The target is a Wzt C-terminal domain-containing protein from Verrucomicrobiae.

Target sequence: MNSIIPNLQQFQLEELGKTPMVDNPNAEISFKVDLEPSRVTKRILVGIRDESCNRGITVAVYPATGEVCDLSNGGGVIGYLSQSPVSPGSPIACDLTLYRFGANFVCSVRIQGEIFLYPAFSLEGNTRLTAFVGQEGESEDQRLSWSRLRLDVLEQPAAA

Starting nanobody, numbered sequentially along the chain: QVQLQESGGGLVQAGGSLRLSCAASGNILIILAMGWYRQAPGKERELVAGIISTGSTDYADSVKGRFTISRDNAKNTVYLQMNSLKPEDTAVYYCAVIVLDLNGPKPLLRYWGQGTQVTVSS

The predicted pose of the binder on its target:
Amino acid sequence: MNSIIPNLQQFQLEELGKTPMVDNPNAEISFKVDLEPSRVTKRILVGIRDESCNRGITVAVYPATGEVCDLSNGGGVIGYLSQSPVSPGSPIACDLTLYRFGANFVCSVRIQGEIFLYPAFSLEGNTRLTAFVGQEGESEDQRLSWSRLRLDVLEQPAAA
Amino acid sequence: QVQLQESGGGLVQAGGSLRLSCAASGNILIILAMGWYRQAPGKERELVAGIISTGSTDYADSVKGRFTISRDNAKNTVYLQMNSLKPEDTAVYYCAVIVLDLNGPKPLLRYWGQGTQVTVSS
């Protein structure tokens, strides 16, 4: 069953990278980035997904309130940052981790060091994941500032 | 730290059945996935069956219809019912769990059991 990622029309999106083909059923995928919202940023968006079926992690953060939302399943609040509001120009550290467990991807979302529960998803076969960011609804000339990008696919050891 | 207690392996004739158990224990235990891998001599470790926190299951093609994975959430225990066993199922079976670690530097940790031998004689 393909997931549809709703409501991305409101965001100016930027692709930050793609993984190689993930063909290891035990892979760990790590996407880290610092995002710096401006005074006019309503929401930031951070995600990693298979674009062919729209499965993955898609998370929005409201800097003014600290609200964190899962957008991949029709939207919904998954928590609040303990340190809000986030001042303009201050980075929001994002750390999205996927552990492959057969056909399933078990997910972790960490924003500003705080962990938010995020649903697992399943993919049949091999996948290529696209890491992306965005911000909501501002002037076309206003780009989201980002730094400290890492996008890694790591092999998991067979035994402890 | 998470500790895994595996049981239920042994020697069985072809066509027979075994049930493997794996109980997870430890401090701050949020289990996102549990399952079984196996490794035969000279081969790489492969997923046999897994179950994630939503209840979704996954099986290797070679065991579909013969093996059933289930979970007792109250005991943090996963079971693998293995029916219609074949000599090709002979391997060391390893329990695996994925844990959410709210306080550690890595948010997701994978733990492996010590392994239990399953031997299926012809």
């Amino acid at each position: 069953m393909n997931s549809i990622i709703p409501n991305l029309q409101q965001f100016q999106l930027e692709e930050l990278g793609k993984t190689p083909m993930v063909d290891n059923p035990n892979a760990e995928i790590s996407f880290k980035v610092d995002l710096e919202p401006s005074r006019v940023t309503k929401r930031i968006l951070v995600g990693i997904r298979d674009e062919s079926c729209n499965r993955g992690i898609t998370v929005a953060v409201y800097p003014a309130t600290g609200e964190v939302c899962d957008l991949s399943n029709g939207g919904g609040v998954i928590g609040y940052l303990s340190q809000s509001p986030v001042s303009p120009g201050s980075p929001i550290a994002c750390d999205l981790t996927l552990y492959r467990f057969g056909a399933n991807f078990v997910c972790s979302v960490r924003i500003q060091g705080e962990i938010f529960l995020y649903p697992a998803f399943s993919l049949e076969g091999n996948t290529r994941l696209t890491a992306f960011v965005g911000q909501e609804g501002e002037s076309e000339d206003q780009r989201l500032s980002w730094s400290r990008l890492r996008l890694d696919v790591l092999e998991q050891p067979a035994a402890a | 730290q998470v500790q895994l207690q595996e049981s239920g392996g042994g020697l069985v004739q072809a066509g027979g059945s075994l049930r493997l158990s794996c109980a997870a224990s430890g401090n701050i235990l949020i289990i996102l996935a549990m399952g079984w891998y196996r490794q035969a001599p000279g081969k790489e470790r492969e997923l046999v069956a897994g179950i994630i926190s939503t209840g979704s299951t996954d099986y290797a093609d070679s065991v579909k219809g013969r093996f059933t994975i289930s979970r007792d959430n109250a005991k943090n225990t996963v079971y693998l019912q293995m029916n219609s066993l074949k000599p090709e199922d002979t391997a060391v079976y390893y329990c695996a769990v994925i844990v959410l670690d709210l306080n550690g530097p890595k948010p997701l940790l994978r733990y492996w059991g010590q392994g239990t031998q399953v031997t299926v004689s012809s």

All structures and binding effects described here are computed predictions; none has been measured.

## Ile52 to Val

Ile52, in the binder's CDR2, rests against target Asn104. Shortening it to Val seems to enhance predicted affinity, and this variant becomes the parent. Val52 keeps that contact and adds target Ala120, while binder Ser56 gains a hydrogen bond to target Asn104. The smaller side chain may let the loop settle closer.

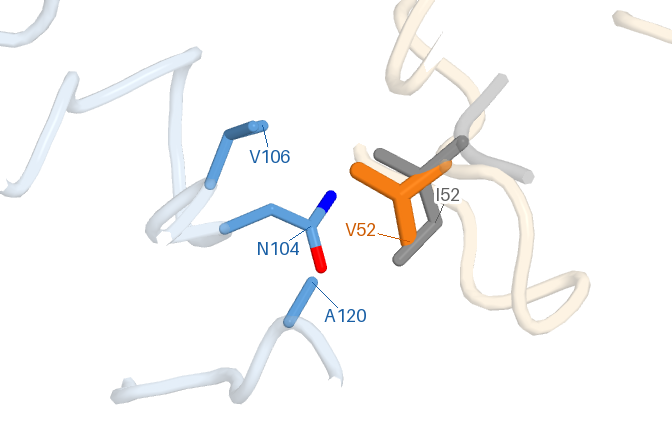
Ile52 to Val, with the old side chain in gray, the new one in orange, and target Asn104, Val106 and Ala120 in blue. Only one of the repeated predictions is pictured each time, with dashes for its possible hydrogen bonds; a bond that most other predictions lack is treated as absent in the text.

## Thr54 to Val

Nearby in CDR2, Thr54 only grazes target Ala120. If it becomes Val, the nanobody is predicted to bind worse, so the parent stays. Val54 finds no stable contact, and the bond from binder Ser56 to target Asn104 disappears. The threonine hydroxyl may help position the loop.

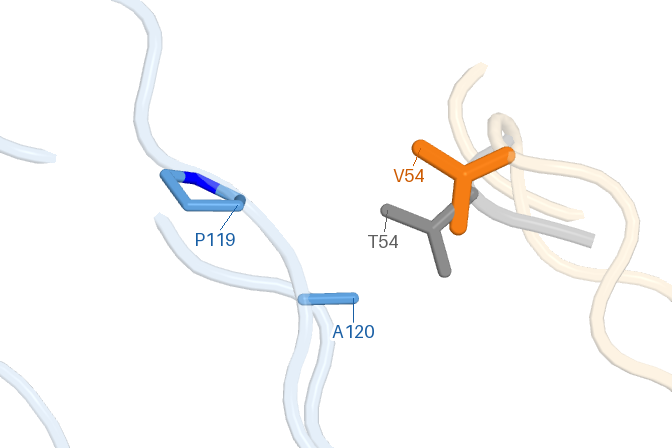
Thr54 to Val, near target Pro119 and Ala120.

## Ile30 to Glu

Ile30, in CDR1, has no lasting contact with the target. Built from the parent, the Glu variant is the weaker binder in the prediction. Glu30 makes no steady contact either, but binder Tyr37 changes hydrogen-bond partners and binder Leu100 loses target Ile115. The effect may be indirect.

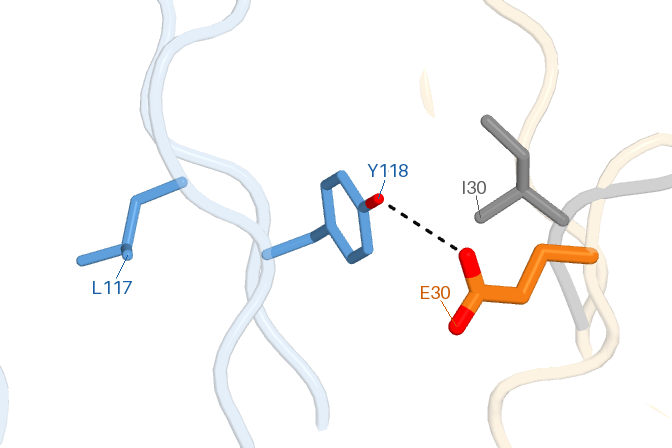
Ile30 to Glu, near target Leu117 and Tyr118.

## Asp58 to Leu

Asp58, in CDR2, touches target Ala103 and hydrogen-bonds to its backbone. With Leu here, predicted association is strongly disfavored relative to the parent. The variant cannot be placed reliably on the target, so its contacts are unknown. A leucine side chain cannot hydrogen-bond, which is a plausible cause.

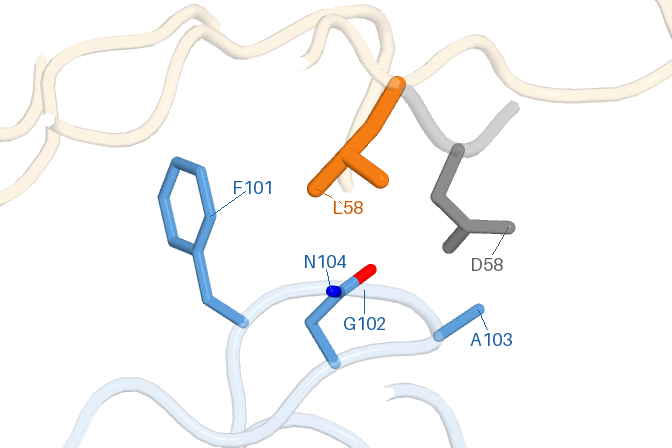
Asp58 to Leu, with target Phe101, Gly102, Ala103 and Asn104.

## Leu100 to Ile

Leu100, in CDR3, makes a hydrophobic contact with target Ile115. Mutating it to Ile seems to diminish predicted affinity. Ile100 touches the same residue, so the contacts don't explain the loss, though branching closer to the backbone may fit less well.

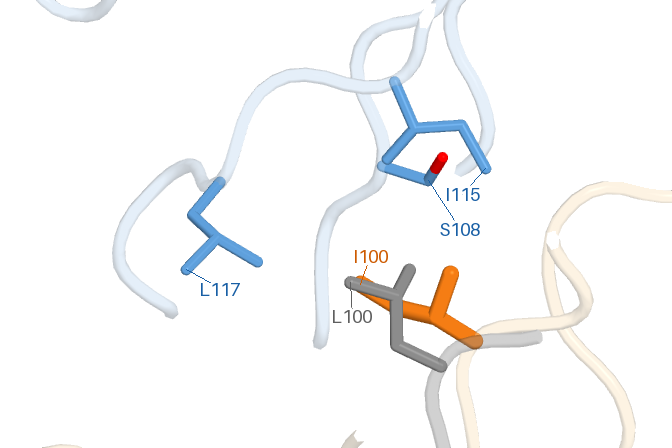
Leu100 to Ile, with target Ser108, Ile115 and Leu117.

## Leu108 to Asp

Leu108, in CDR3, lies across the target's strands at Thr97, Tyr99, Val106 and Ser108, and its backbone hydrogen-bonds to that tyrosine. If it becomes Asp, binding is expected to be far worse. Asp108 leaves this patch and merely brushes target Gln156. Burying a charge on such a hydrophobic surface is probably too costly.

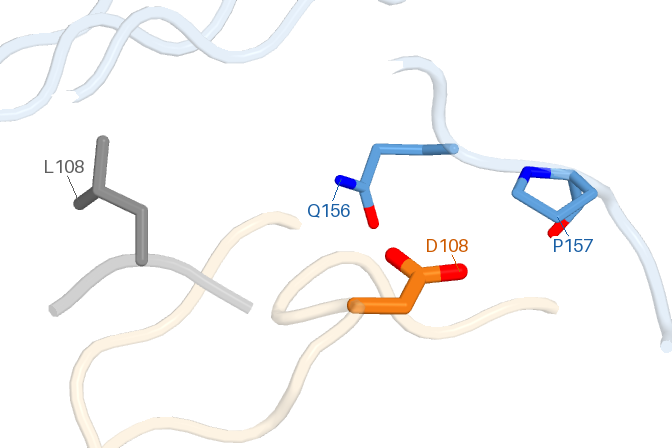
Leu108 to Asp, with the old binder overlaid on the new pose, near target Gln156 and Pro157.

## Leu108 to Tyr

This variant replaces the same leucine, on the same patch, with Tyr. It is predicted to be a weaker binder than the parent. Tyr108 keeps the backbone bond and most contacts, but trades target Thr97 for Cys107, with a hydrogen bond to the cysteine's backbone. Binder Arg45 also loses target Ala158 and Ala159, so fitting the ring may shift the nanobody.

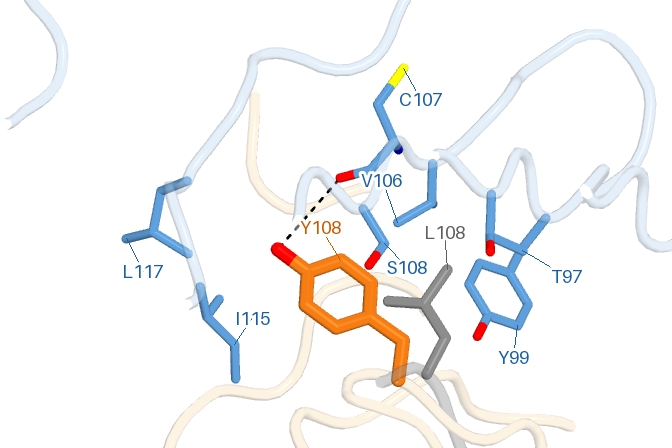
Leu108 to Tyr, with target Thr97, Tyr99, Val106, Cys107 and Ser108.

## Arg110 to Gln

The binder's Arg110, in CDR3, touches target Asn26 and Tyr99 and hydrogen-bonds to the backbone of target Arg100. With Gln here, predicted association is on par with the parent, which is retained. Gln110 keeps only the Tyr99 contact, suggesting that arginine's other interactions bring little net benefit.

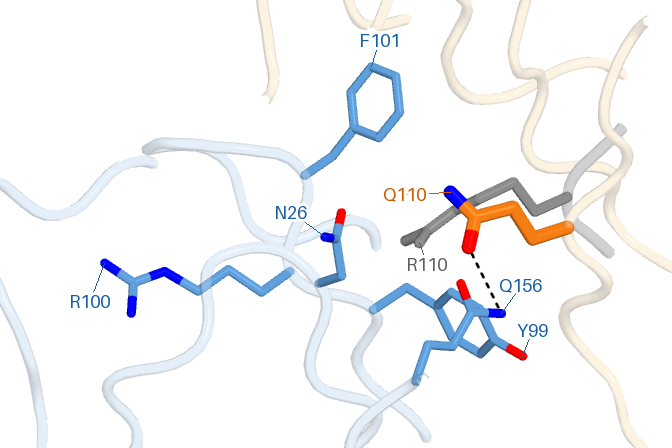
Binder Arg110 to Gln, with target Asn26, Tyr99 and Arg100.

## Leu32 to Tyr

Leu32, in CDR1, sits against target Val106. Mutating it to Tyr seems to diminish predicted affinity sharply. Tyr32 still reaches Val106, but binder Leu102 loses target Ile115, and binder Pro107 and Leu108 lose target Thr97. The bulky ring may push CDR3 out of place.

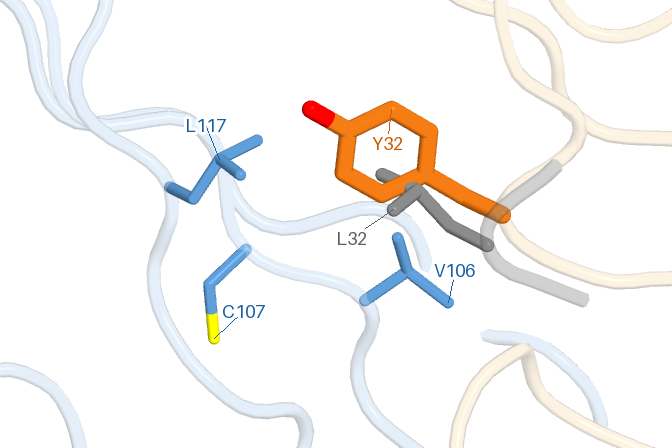
Leu32 to Tyr, with target Val106, Cys107 and Leu117.

## Arg110 to Pro

The parent still has Arg110 against target Asn26, Tyr99 and the Arg100 backbone. If it becomes Pro, the nanobody is predicted to bind better, making this the new parent.

Pro110 touches only Tyr99. Binder Leu108 loses its backbone hydrogen bond but adds contacts with target Leu98 and Cys107, and binder Ala96 meets target Phe101. Since Gln also removes the charge without a gain, the benefit may come from proline's ring restraining CDR3 in a shape that fits.

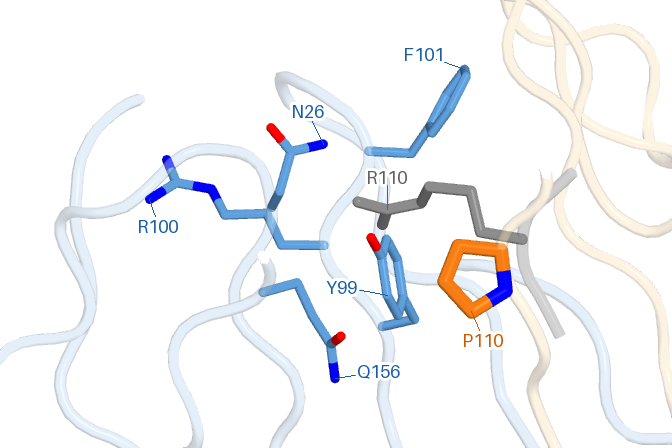
Binder Arg110 to Pro, with target Asn26, Tyr99, Arg100 and Phe101.

## Leu32 to Phe and Asp101 to Gln

Leu32 in CDR1 contacts target Val106, while Asp101 in CDR3 just skims target Arg110 and Ile115. The variant with Phe32 and Gln101 is computed to be a much weaker binder than the parent. Phe32 adds target Leu117, Gln101 has no stable partner, and binder Leu108 loses target Leu98. The earlier Tyr32 result casts suspicion on the ring, but the two mutations can't be separated here.

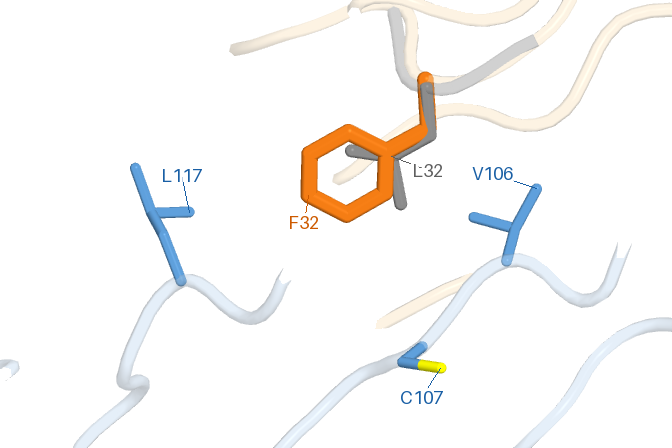
Leu32 to Phe, with target Val106, Cys107 and Leu117.

## Leu108 to Glu

Binder Leu108 now covers target Thr97 to Tyr99 and Val106 to Ser108. With Glu in its place, modelled association is heavily disfavored relative to the parent. Glu108 makes only glancing contact with target Tyr99 and Arg110, and the salt bridge between binder Lys106 and target Glu28 breaks. As with Asp, the patch appears to reject a negative charge.

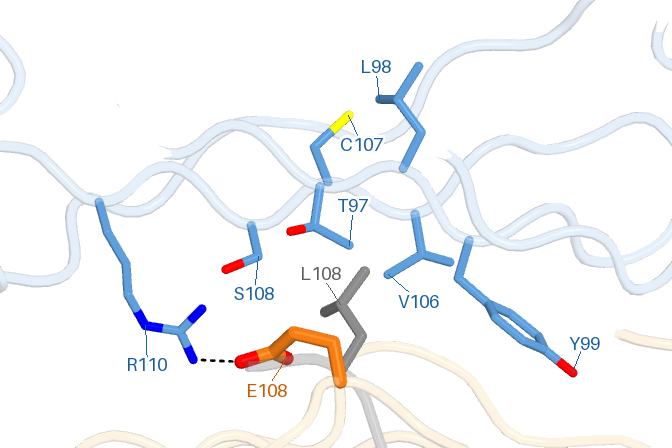
Leu108 to Glu, with target Thr97 to Tyr99, Val106 to Ser108, and Arg110.

## Gly35 to Ser and Ser56 to Asp

Gly35 in CDR1 lightly touches target Phe101, and Ser56 in CDR2 hydrogen-bonds to target Asn104. Changing them to Ser and Asp, respectively, seems to cut predicted affinity greatly. Ser35 makes no steady contact, Asp56 loses the hydrogen bond, and binder Ala96 parts from target Phe101. Crowding near that ring or the missing bond could be responsible.

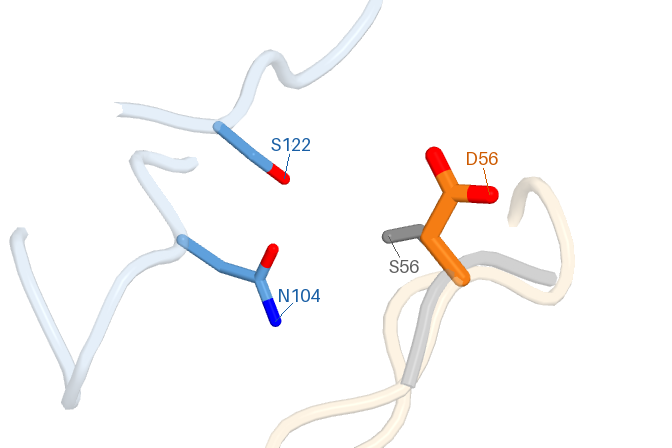
Ser56 to Asp, with target Asn104 and Ser122.

## Leu100 to Ser

Back in CDR3, Leu100 leans on target Ile115. If it becomes Ser, the nanobody is expected to bind far worse. Ser100 hardly reaches Ile115, and a new hydrogen bond from the backbone of binder Asp101 to target Arg110 doesn't compensate. Together with the Ile variant, this suggests that both hydrophobic bulk and shape matter.

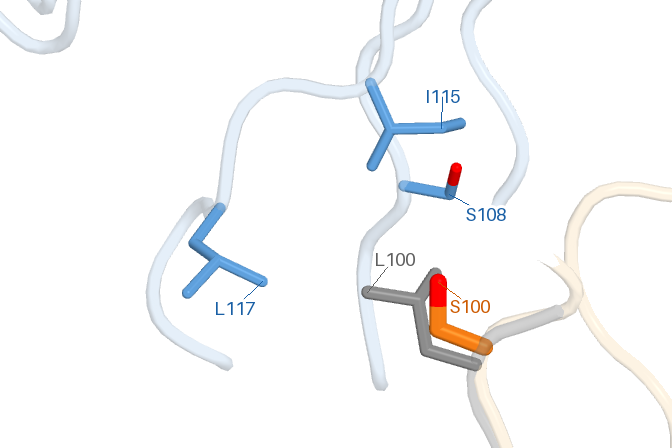
Leu100 to Ser, with target Ser108, Ile115 and Leu117.

## Asp58 to Tyr and Pro107 to His

Asp58 in CDR2 bonds to the backbone of target Ala103, and Pro107 in CDR3 rests on target Thr97 and Ser108. With Tyr58 and His107, predicted association is much less favorable than for the parent.

Tyr58 still touches Ala103 but loses the bond. His107 contacts target Asp95, Thr97, Ser108 and Arg110, hydrogen-bonding to all but the arginine. Losing Asp58 may outweigh those gains, consistent with the Leu58 variant, though removing proline could also loosen CDR3.

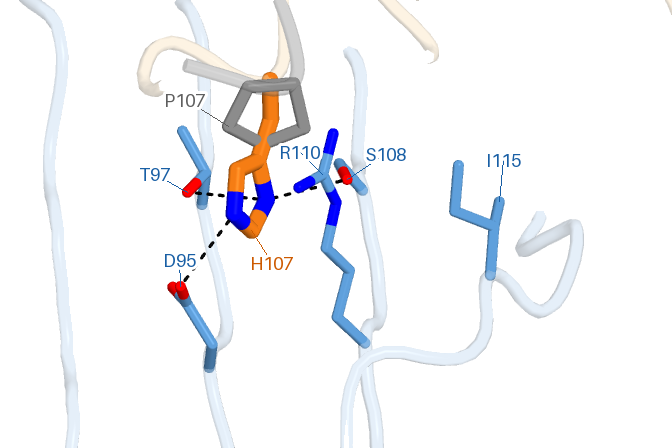
Pro107 to His, with target Asp95, Thr97, Ser108 and Arg110.

## Ile98 to Val and Leu102 to Phe

In CDR3, Ile98 nestles among target Tyr99, Phe101 and Val106, while Leu102 touches target Ile115. The variant with Val98 and Phe102 is predicted to be the stronger binder, and both mutations are kept. Each new residue has the same partners as the old one. A snugger hydrophobic fit is plausible, but neither mutation can be credited alone.

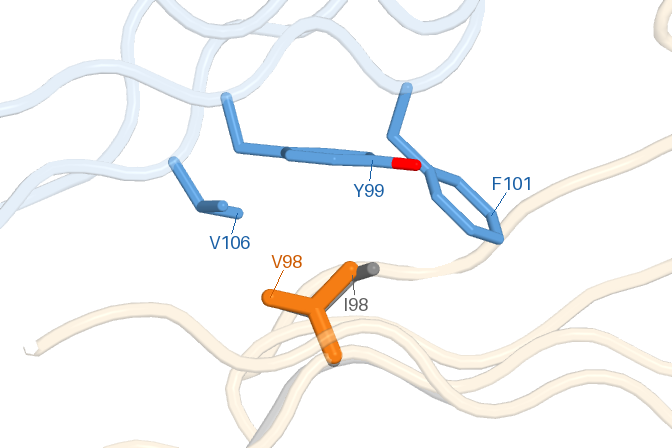
Ile98 to Val, with target Tyr99, Phe101 and Val106.

## What this target wants

The best design combines Ile52 to Val, Ile98 to Val, Leu102 to Phe and Arg110 to Pro. It is predicted to bind far better than the starting nanobody, with a confidently modelled interface.

Final sequence: QVQLQESGGGLVQAGGSLRLSCAASGNILIILAMGWYRQAPGKERELVAGIVSTGSTDYADSVKGRFTISRDNAKNTVYLQMNSLKPEDTAVYYCAVVVLDFNGPKPLLPYWGQGTQVTVSS

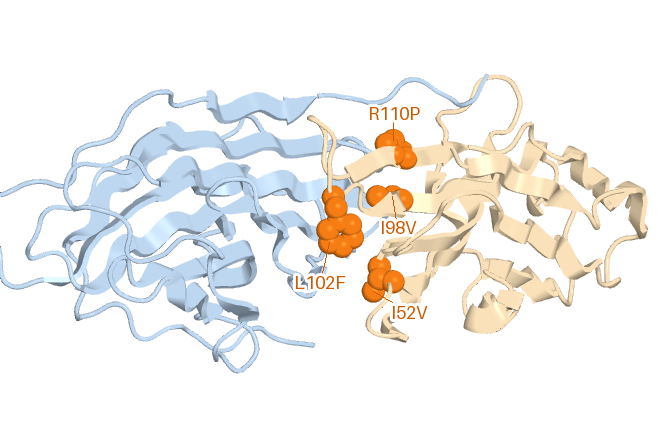
The final complex, with the target in pale blue, the binder in pale orange, and side chains that differ from the start as orange spheres.

The predictions favor a hydrophobic CDR3 spread over the target's strands. Binder Leu108 covers the patch around target Tyr99 and Val106, supported by binder Val98 and a rigid Pro110. Binder Leu100 and Phe102 meet target Ile115. Elsewhere on the binder, modest aliphatic side chains suit positions 32 (Leu) and 52 (Val), while Ala33, Tyr37, Leu47 and Ala96 gather around target Phe101.

Polar residues matter too. The predictions favor keeping binder Thr54 and especially Asp58, with its bond to the backbone of target Ala103. The salt bridge from binder Lys106 to target Glu28 is also present, though never tested alone.

The predictions argue most strongly against a negative charge at binder position 108, a small polar residue at 100, an aromatic ring at 32, and a hydrophobic replacement for Asp58. Extra hydrogen bonds are no guarantee of a gain: on this surface, they appear to count for less than a well-fitted hydrophobic side chain.